The target is the chi subunit of DNA polymerase III from Chlamydiota, or possibly one domain of it.

Target sequence: MKVIYFQVKNAGEKLKKIVQIATLHFEKGEPLLILAPNASAAVYLDALLWSSPQESFLPHEIDQSELLALTAQKINVNSASAVLNLCQETVGISLSPQLIYEFEDLSFPETQQAFKKRFGDYRQRNFTLILENLN

Starting minibinder sequence (71 residues): SYTVEEKRAMIKELLDQLRELRRVYLEGLAKLSSKAEKKALKKTVMAIKKRLKDGYIEVVRRKRAAEAALQ

Here is the predicted structure of the unmutated complex.
């Protein structure tokens, strides 16, 4: 199992990268599961990706069941092998991921500490951890 | 089941159409020089996008219902 992680300094960089990852999976036709930390975050992200980019051609690429699924529940609703984790806790092995996208969120001490814990947990599971640039 | 597989094929086709619409839109924006032509293209593309999106959502919803009925 691979964990690809991105260092982000703020919410804007994080949202930009979320959109980039979702776009990649939409274009390749490869399922992606996005785990939101709570229902409010899921509604916000769904609205952002679903209706906000009127000038973007990525028309409604995220839905909750087939190619791009967004969920606040720890259930793999689209049988994706790639998981984008926005939660404080690690991705559970019950989701059967082959690839996990992670954020090292540097905006607050709490987010930094939460990532440090997740990174340690993935390392203990003998996952391959790969730092990617934000470009 | 025939119903689930039929819906899966429809979903694939709708996603392929959305990808093609995106290619047409981006190509048009790159080739057209007129602001009026770009605006007309955008209006047409966004109307088609809405129809495909609404169709996609409905087919996914019906596929989930068919899957639930088999359990």
């Amino acid at each position: 199992m691979k964990v690809i992680y991105f260092q982000v300094k703020n919410a804007g960089e994080k949202l930009k990268k979320i959109v980039q990852i979702a776009t990649l999976h939409f274009e390749k036709g490869e399922p992606l599961l996005i785990l939101a930390p709570n229902a409010s975050a899921a509604v916000y992200l769904d609205a952002l990706l679903w209706s906000s980019p009127q000038e973007s051609f990525l028309p409604h690429e995220i839905d909750q069941s087939e190619l791009l699924a967004l969920t606040a529940q720890k259930i793999n609703v689209n049988s994706a092998s790639a998981v984008l984790n926005l939660c404080q806790e690690t991705v559970g092995i019950s989701l059967s991921p082959q690839l996990i996208y992670e954020f090292e969120d540097l905006s607050f001490p709490e987010t930094q500490q939460a990532f440090k814990k997740r990174f340690g947990d993935y390392r203990q599971r003998n996952f391959t951890l790969i730092l990617e640039n934000l470009n | 089941s025939y119903t689930v597989e039929e819906k899966r094929a429809m979903i694939k086709e709708l996603l392929d159409q959305l990808r093609e619409l995106r290619r047409v839109y981006l190509e048009g924006l790159a080739k057209l020089s007129s602001k009026a032509e770009k605006k007309a293209l955008k209006k047409t593309v966004m109307a088609i996008k809405k129809r495909l999106k609404d169709g996609y959502i409905e087919v996914v919803r019906r596929k989930r219902a068919a899957e639930a009925a088999l359990q």

The site on the target comprises the helical residues T23, F26, E27 and W50, together with loop residues that include Q54 to F57, P59 to E61 and Q64 to L67. It mixes aromatic and other nonpolar side chains with several glutamates, and the binder meets it with two helices. All structures and binding outcomes described here are computational predictions, with no measurement behind them. Each mutant is made from, and compared with, the best design so far, called the baseline.

The I11R variant is predicted to be a weaker binder than the baseline, here the starting design. I11, in the binder's first helix, rests against target E66. Arginine could in principle pair with that glutamate, but the mutant has no reliably modelled pose, so the cause of the loss cannot be traced. A nearby opposite charge appears insufficient to make this edit useful.

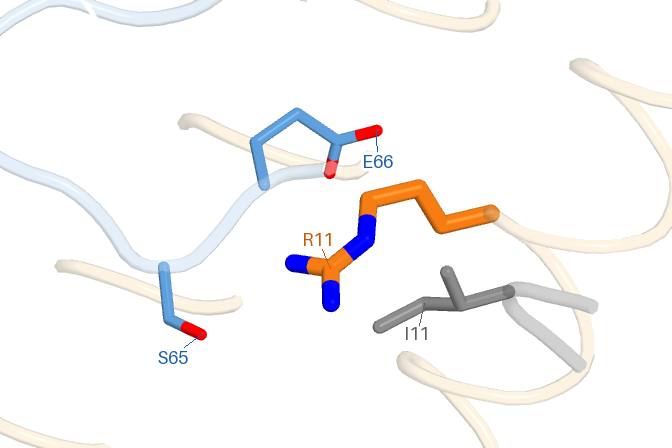
I11R beside target S65 and E66, with the old side chain in gray, the new one in orange and target residues in blue. These views use one predicted model apiece and draw its polar contacts as dashes; the text goes by what most predictions agree on, which may be fewer bonds.

The L15Y mutant should bind the target far more avidly than the baseline. L15, in the first helix, touches only target L67. Tyrosine keeps that contact, extends to target F26 and P59, and forms a hydrogen bond with target E66. Elsewhere, binder R19 gains contact with target E27, while binder I11 and R22 lose their close packing against target E66 and E27, respectively. The ring probably covers more of the nonpolar patch while presenting its hydroxyl to the polar edge. L15Y is carried forward into the baseline.

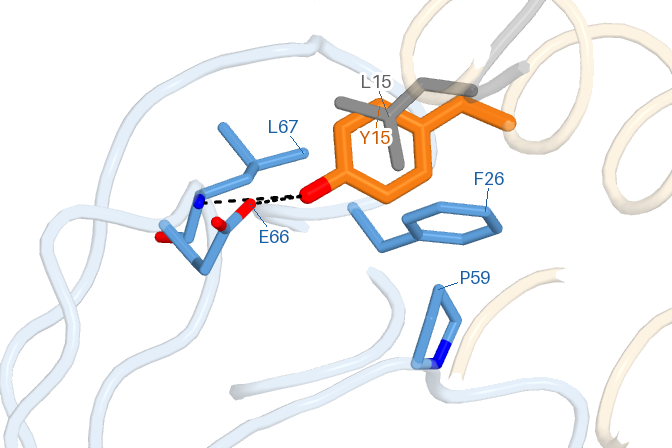
L15Y with target F26, P59, E66 and L67.

Against the target, the K49W variant is predicted to perform much worse than the baseline. K49, in the binder's second helix, lies against target F57 and hydrogen-bonds to the backbone of target S56. Lysine suits this dual role because it has a flexible hydrocarbon stem and an amino tip. No dependable pose emerges with tryptophan, whose rigid ring may be unable to fit against the loop or reach the same backbone.

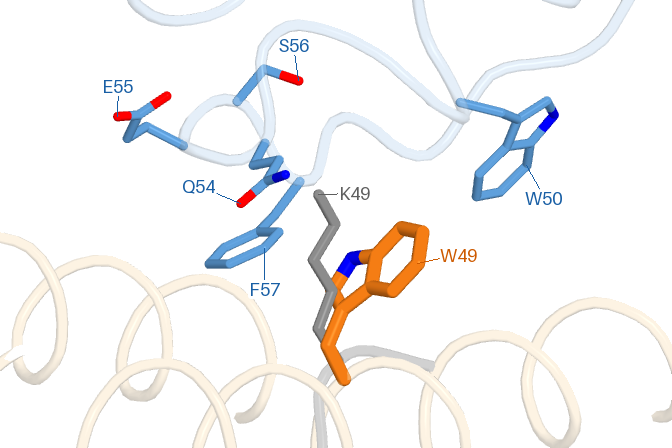
K49W with target W50, Q54, E55, S56 and F57.

Assessed against the baseline, the L18F variant has much better predicted binding. L18, in the first helix, contacts target F26 and P59. Phenylalanine retains both and adds target W50 and F57, and binder Y56 gains a contact with target H60. The larger ring plausibly fills a hydrophobic space, bordered by aromatic side chains and a proline, that leucine occupies only in part. The edit is kept, and the baseline becomes L15Y+L18F.

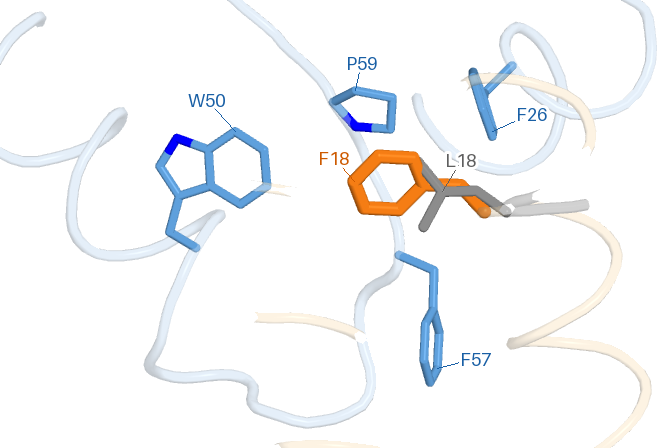
L18F with target F26, W50, F57 and P59.

Applied to the baseline, R19F strongly disfavors predicted binding. R19, in the first helix, lies along target F26 and E27 and donates a hydrogen bond to the F26 backbone. Phenylalanine still touches both residues but has no donor group. The result suggests that nonpolar contact here cannot compensate for losing the hydrogen bond and the positive charge near target E27.

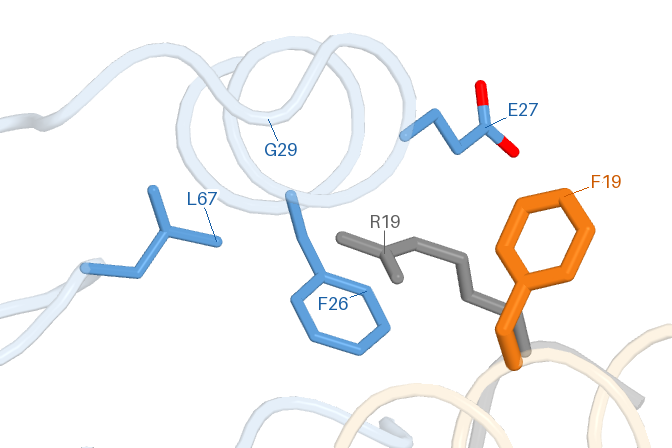
R19F with target F26, E27, G29 and L67.

R19Q leaves the design a much weaker binder in the prediction. Glutamine stays against target F26 but loses both the backbone hydrogen bond and the contact with target E27. Its amide can donate hydrogen bonds, but the side chain is neutral and shorter than arginine, so polarity without the same reach or charge seems inadequate.

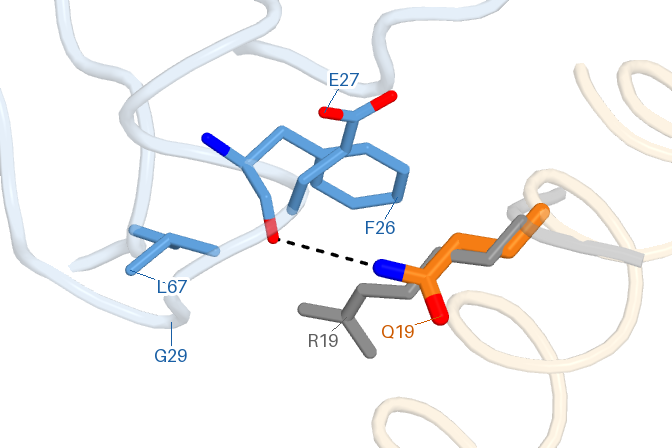
R19Q with target F26, E27, G29 and L67.

The R19Y variant is expected to be a far weaker binder than the baseline. Tyrosine preserves contact with target F26 and E27, yet its hydroxyl does not take over the backbone hydrogen bond, perhaps because the rigid ring cannot aim it suitably. Binder V60 also loses its contact with target E61.

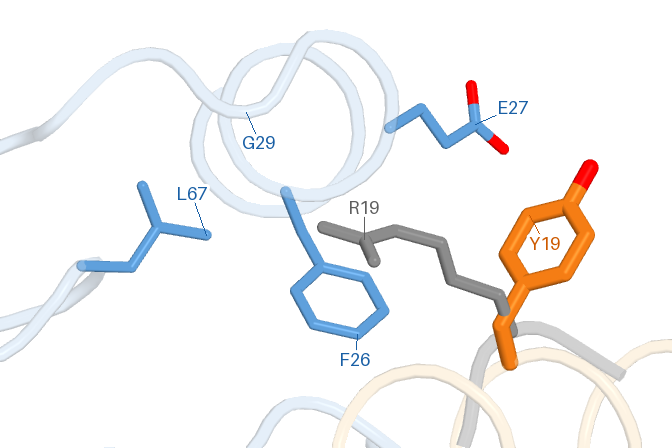
R19Y with target F26, E27, G29 and L67.

The R22W mutant should bind the target much less avidly than the baseline. R22, in the first helix, forms a salt bridge with target E27 and contacts target T23 and F57. Tryptophan instead meets target Q54 and E55, and the binder shifts on the target. In the new pose, binder K7 pairs with target E66 and binder I11 touches target F26 and P59. Binder Y15, however, loses its contact with target P59 and its hydrogen bonds to target E66 and the L67 backbone. R22 may therefore help to set the position of the whole helix.

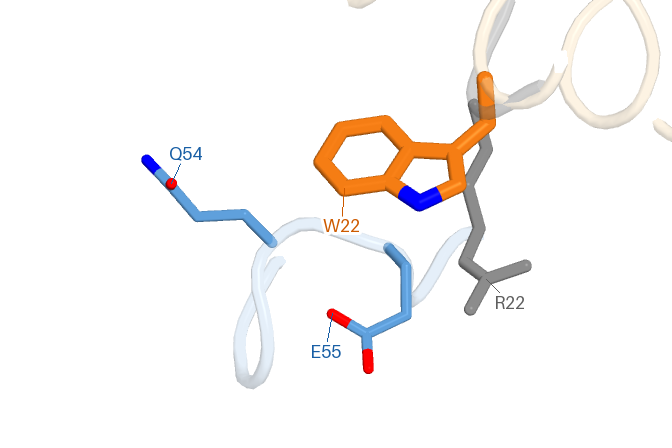
R22W with target Q54 and E55, shown with the old binder laid onto the new pose.

In the model, the R19H variant performs far worse against the target than the baseline. Histidine contacts target F26 and E27 without bonding to the F26 backbone. It is shorter than arginine and mostly uncharged at neutral pH, so it probably shares the shortcomings of glutamine.

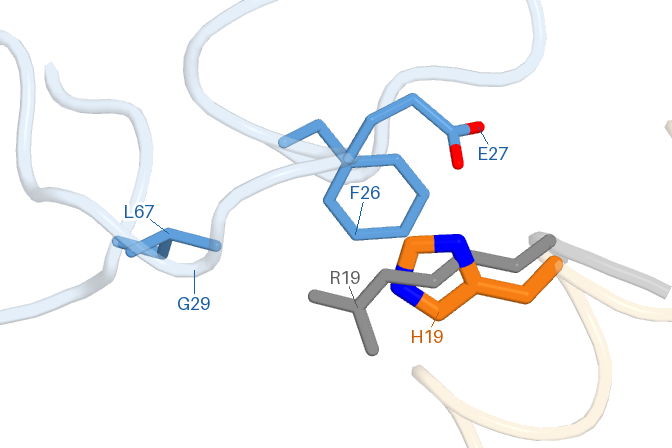
R19H with target F26, E27, G29 and L67.

When the Y15I variant is compared with the baseline, its predicted binding is judged much worse. Binder Y15 spans target F26, P59 and L67 and hydrogen-bonds to target E66 and the L67 backbone. Isoleucine has neither the ring nor the hydroxyl, and its branching close to the main chain limits its reach. These are plausible causes, but the mutant's placement is too uncertain to show which contacts survive.

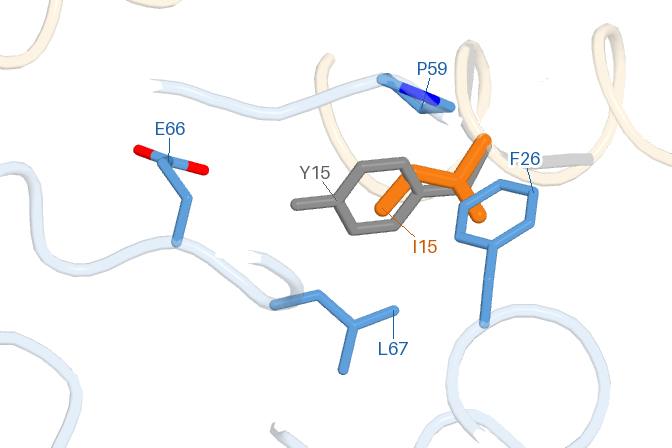
Y15I with target F26, P59, E66 and L67, shown with the variant laid onto the earlier design's pose.

Introduced into the baseline, R19L is predicted to disfavor binding. Leucine keeps the contacts with target F26 and E27 and forfeits the backbone hydrogen bond. The penalty is clear but smaller than with phenylalanine, glutamine, tyrosine or histidine, a difference the contacts do not explain. All of these replacements lack that bond and arginine's full positive charge, so either or both may account for the losses.

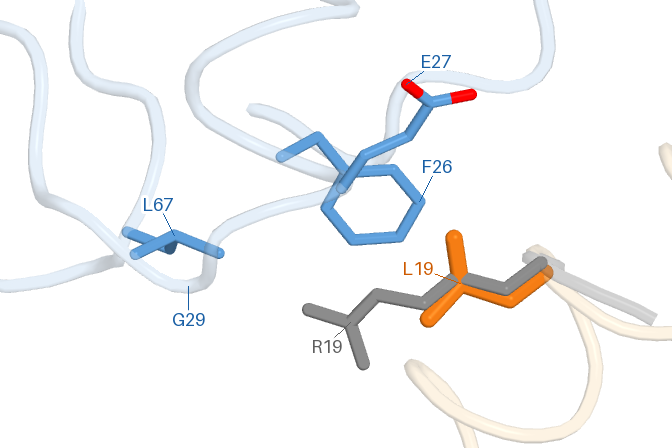
R19L with target F26, E27, G29 and L67.

R22Q is expected to leave the design a far weaker binder. Glutamine remains against target F57 but loses the salt bridge with target E27 and the contact with target T23. Binder R19 also loses touch with target E27. Since glutamine adds no bulk, this result points to a need for arginine's charge and length.

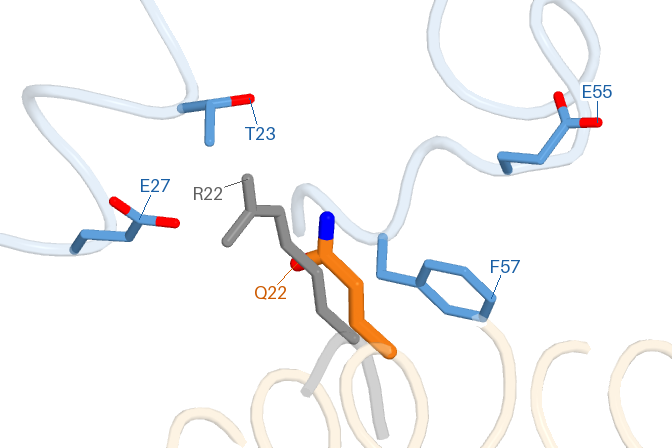
R22Q with target T23, E27, E55 and F57.

The K12Q variant is predicted to be essentially no different from the baseline in binding. Position 12 lies in the binder's first helix, and neither lysine nor glutamine makes a persistent contact with the target there. Removing a positive charge apparently matters little when it has no partner across the interface. The baseline retains K12.

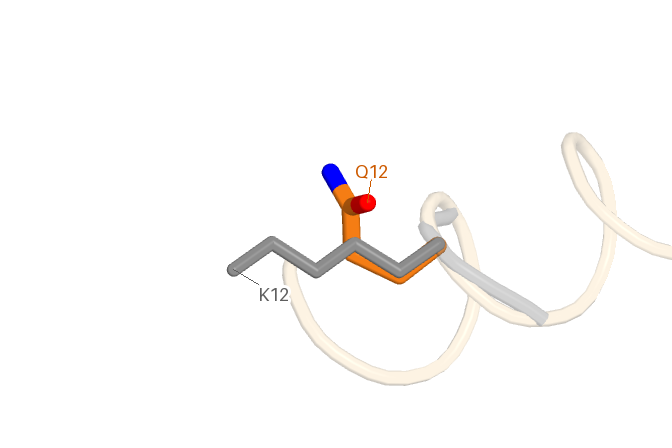
K12Q, with no target residue close enough to be drawn.

The R22L mutant should bind the target far less avidly than the baseline. Leucine gives up the contacts with target T23, E27 and F57 and touches target E55 instead. The binder shifts much as it does with R22W: its K7 reaches target E66, its I11 meets target F26 and P59, and its Y15 loses the P59 contact and the hydrogen bonds to target E66 and L67. Large aromatic, polar and aliphatic replacements all lose the bridge to target E27, making it a likely anchor.

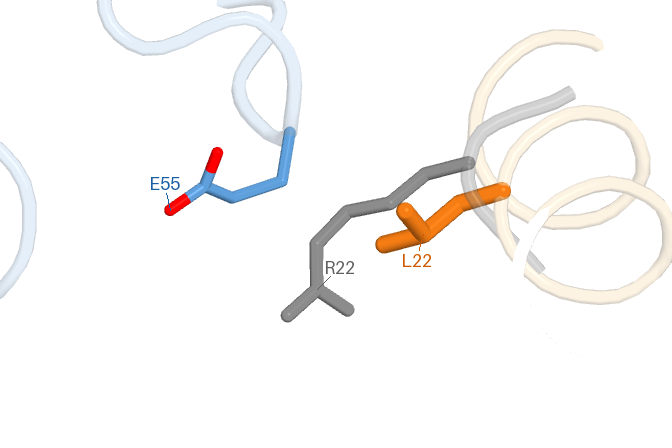
R22L with target E55, shown with the old binder laid onto the new pose.

Against the target, the Y15L variant is predicted to perform worse than the baseline. This edit restores the starting leucine with binder F18 now present. Leucine contacts target F26, P59 and L67, as tyrosine does, but cannot hydrogen-bond to target E66 or the L67 backbone. Binder Y56 also loses contact with target E61. Because position 15 keeps the same nonpolar partners, the hydroxyl probably supplies part of tyrosine's advantage. The loss is milder than with isoleucine, which suggests that shape matters too.

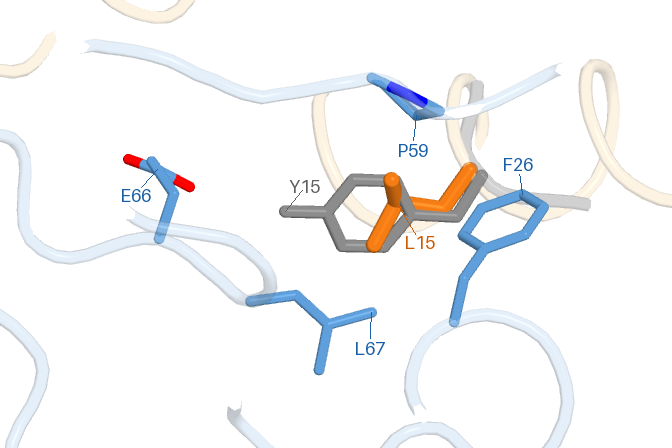
Y15L with target F26, P59, E66 and L67.

Evaluated against the baseline, the Y56S variant has far worse predicted binding. Y56, in the binder's second helix, covers target W50, P59, H60 and E61. Serine keeps a hydroxyl but is too small to span that surface. The mutant yields no trustworthy pose, so the loss of this broad ring contact is an inferred cause.

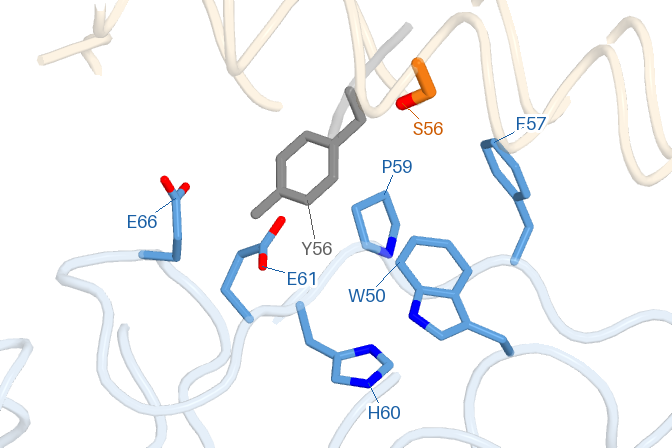
Y56S with target W50, F57, P59, H60, E61 and E66.

Applied to the baseline, F18Y is computed to disfavor binding strongly. Tyrosine keeps the contacts with target F26 and F57, adds target S56 and hydrogen-bonds to the F57 backbone. It loses target W50 and P59, however, and binder Y56 loses target H60. Accommodating the hydroxyl probably draws the ring out of its hydrophobic seat, at a cost the new hydrogen bond does not repay.

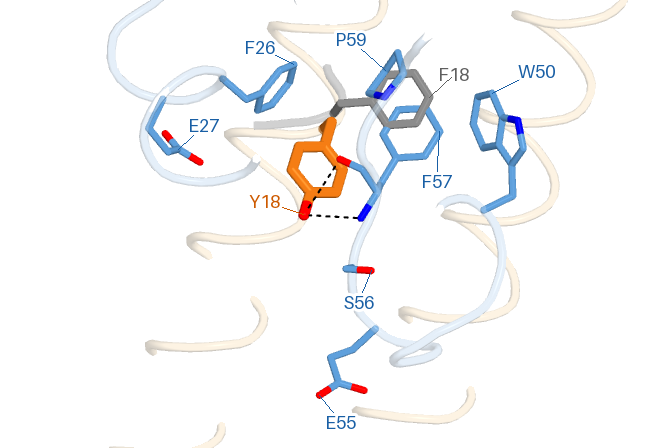
F18Y with target F26, E27, W50, E55, S56, F57 and P59.

The best design overall is L15Y+L18F. It is predicted to bind far better than the starting design, and its interface is modelled with confidence.

Final sequence: SYTVEEKRAMIKELYDQFRELRRVYLEGLAKLSSKAEKKALKKTVMAIKKRLKDGYIEVVRRKRAAEAALQ

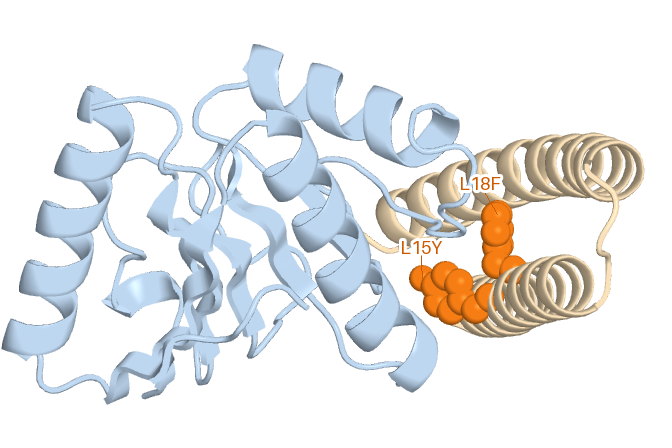
The whole final complex, with the target in pale blue, the binder in pale orange and the side chains changed by L15Y+L18F as orange spheres.

The predictions favor a binder that fills the target's nonpolar patch with aromatic rings and secures its edges with long, basic side chains. Binder position 18 does best with phenylalanine, set among target F26, W50, F57 and P59. Position 15 favors tyrosine, which covers target F26, P59 and L67 while bonding to E66 and the L67 backbone. Binder R19 supplies a hydrogen bond to the target F26 backbone, and binder R22 a salt bridge to target E27. In the second helix, the predictions favor keeping K49, which bonds to the backbone of target W50, Q54 and S56 in the final model, and the broad ring of Y56. Binder L21, Y25 and V45 also surround target F57, and binder K42 and K63 pair with target E55 and E66, although no mutant tests these positions.

The predictions argue against neutral replacements for binder R19 or R22, a hydroxyl on the ring at 18, aliphatic side chains at 15, tryptophan at 49, serine at 56 and arginine at 11. Binder position 12, which has no lasting target contact, tolerates glutamine.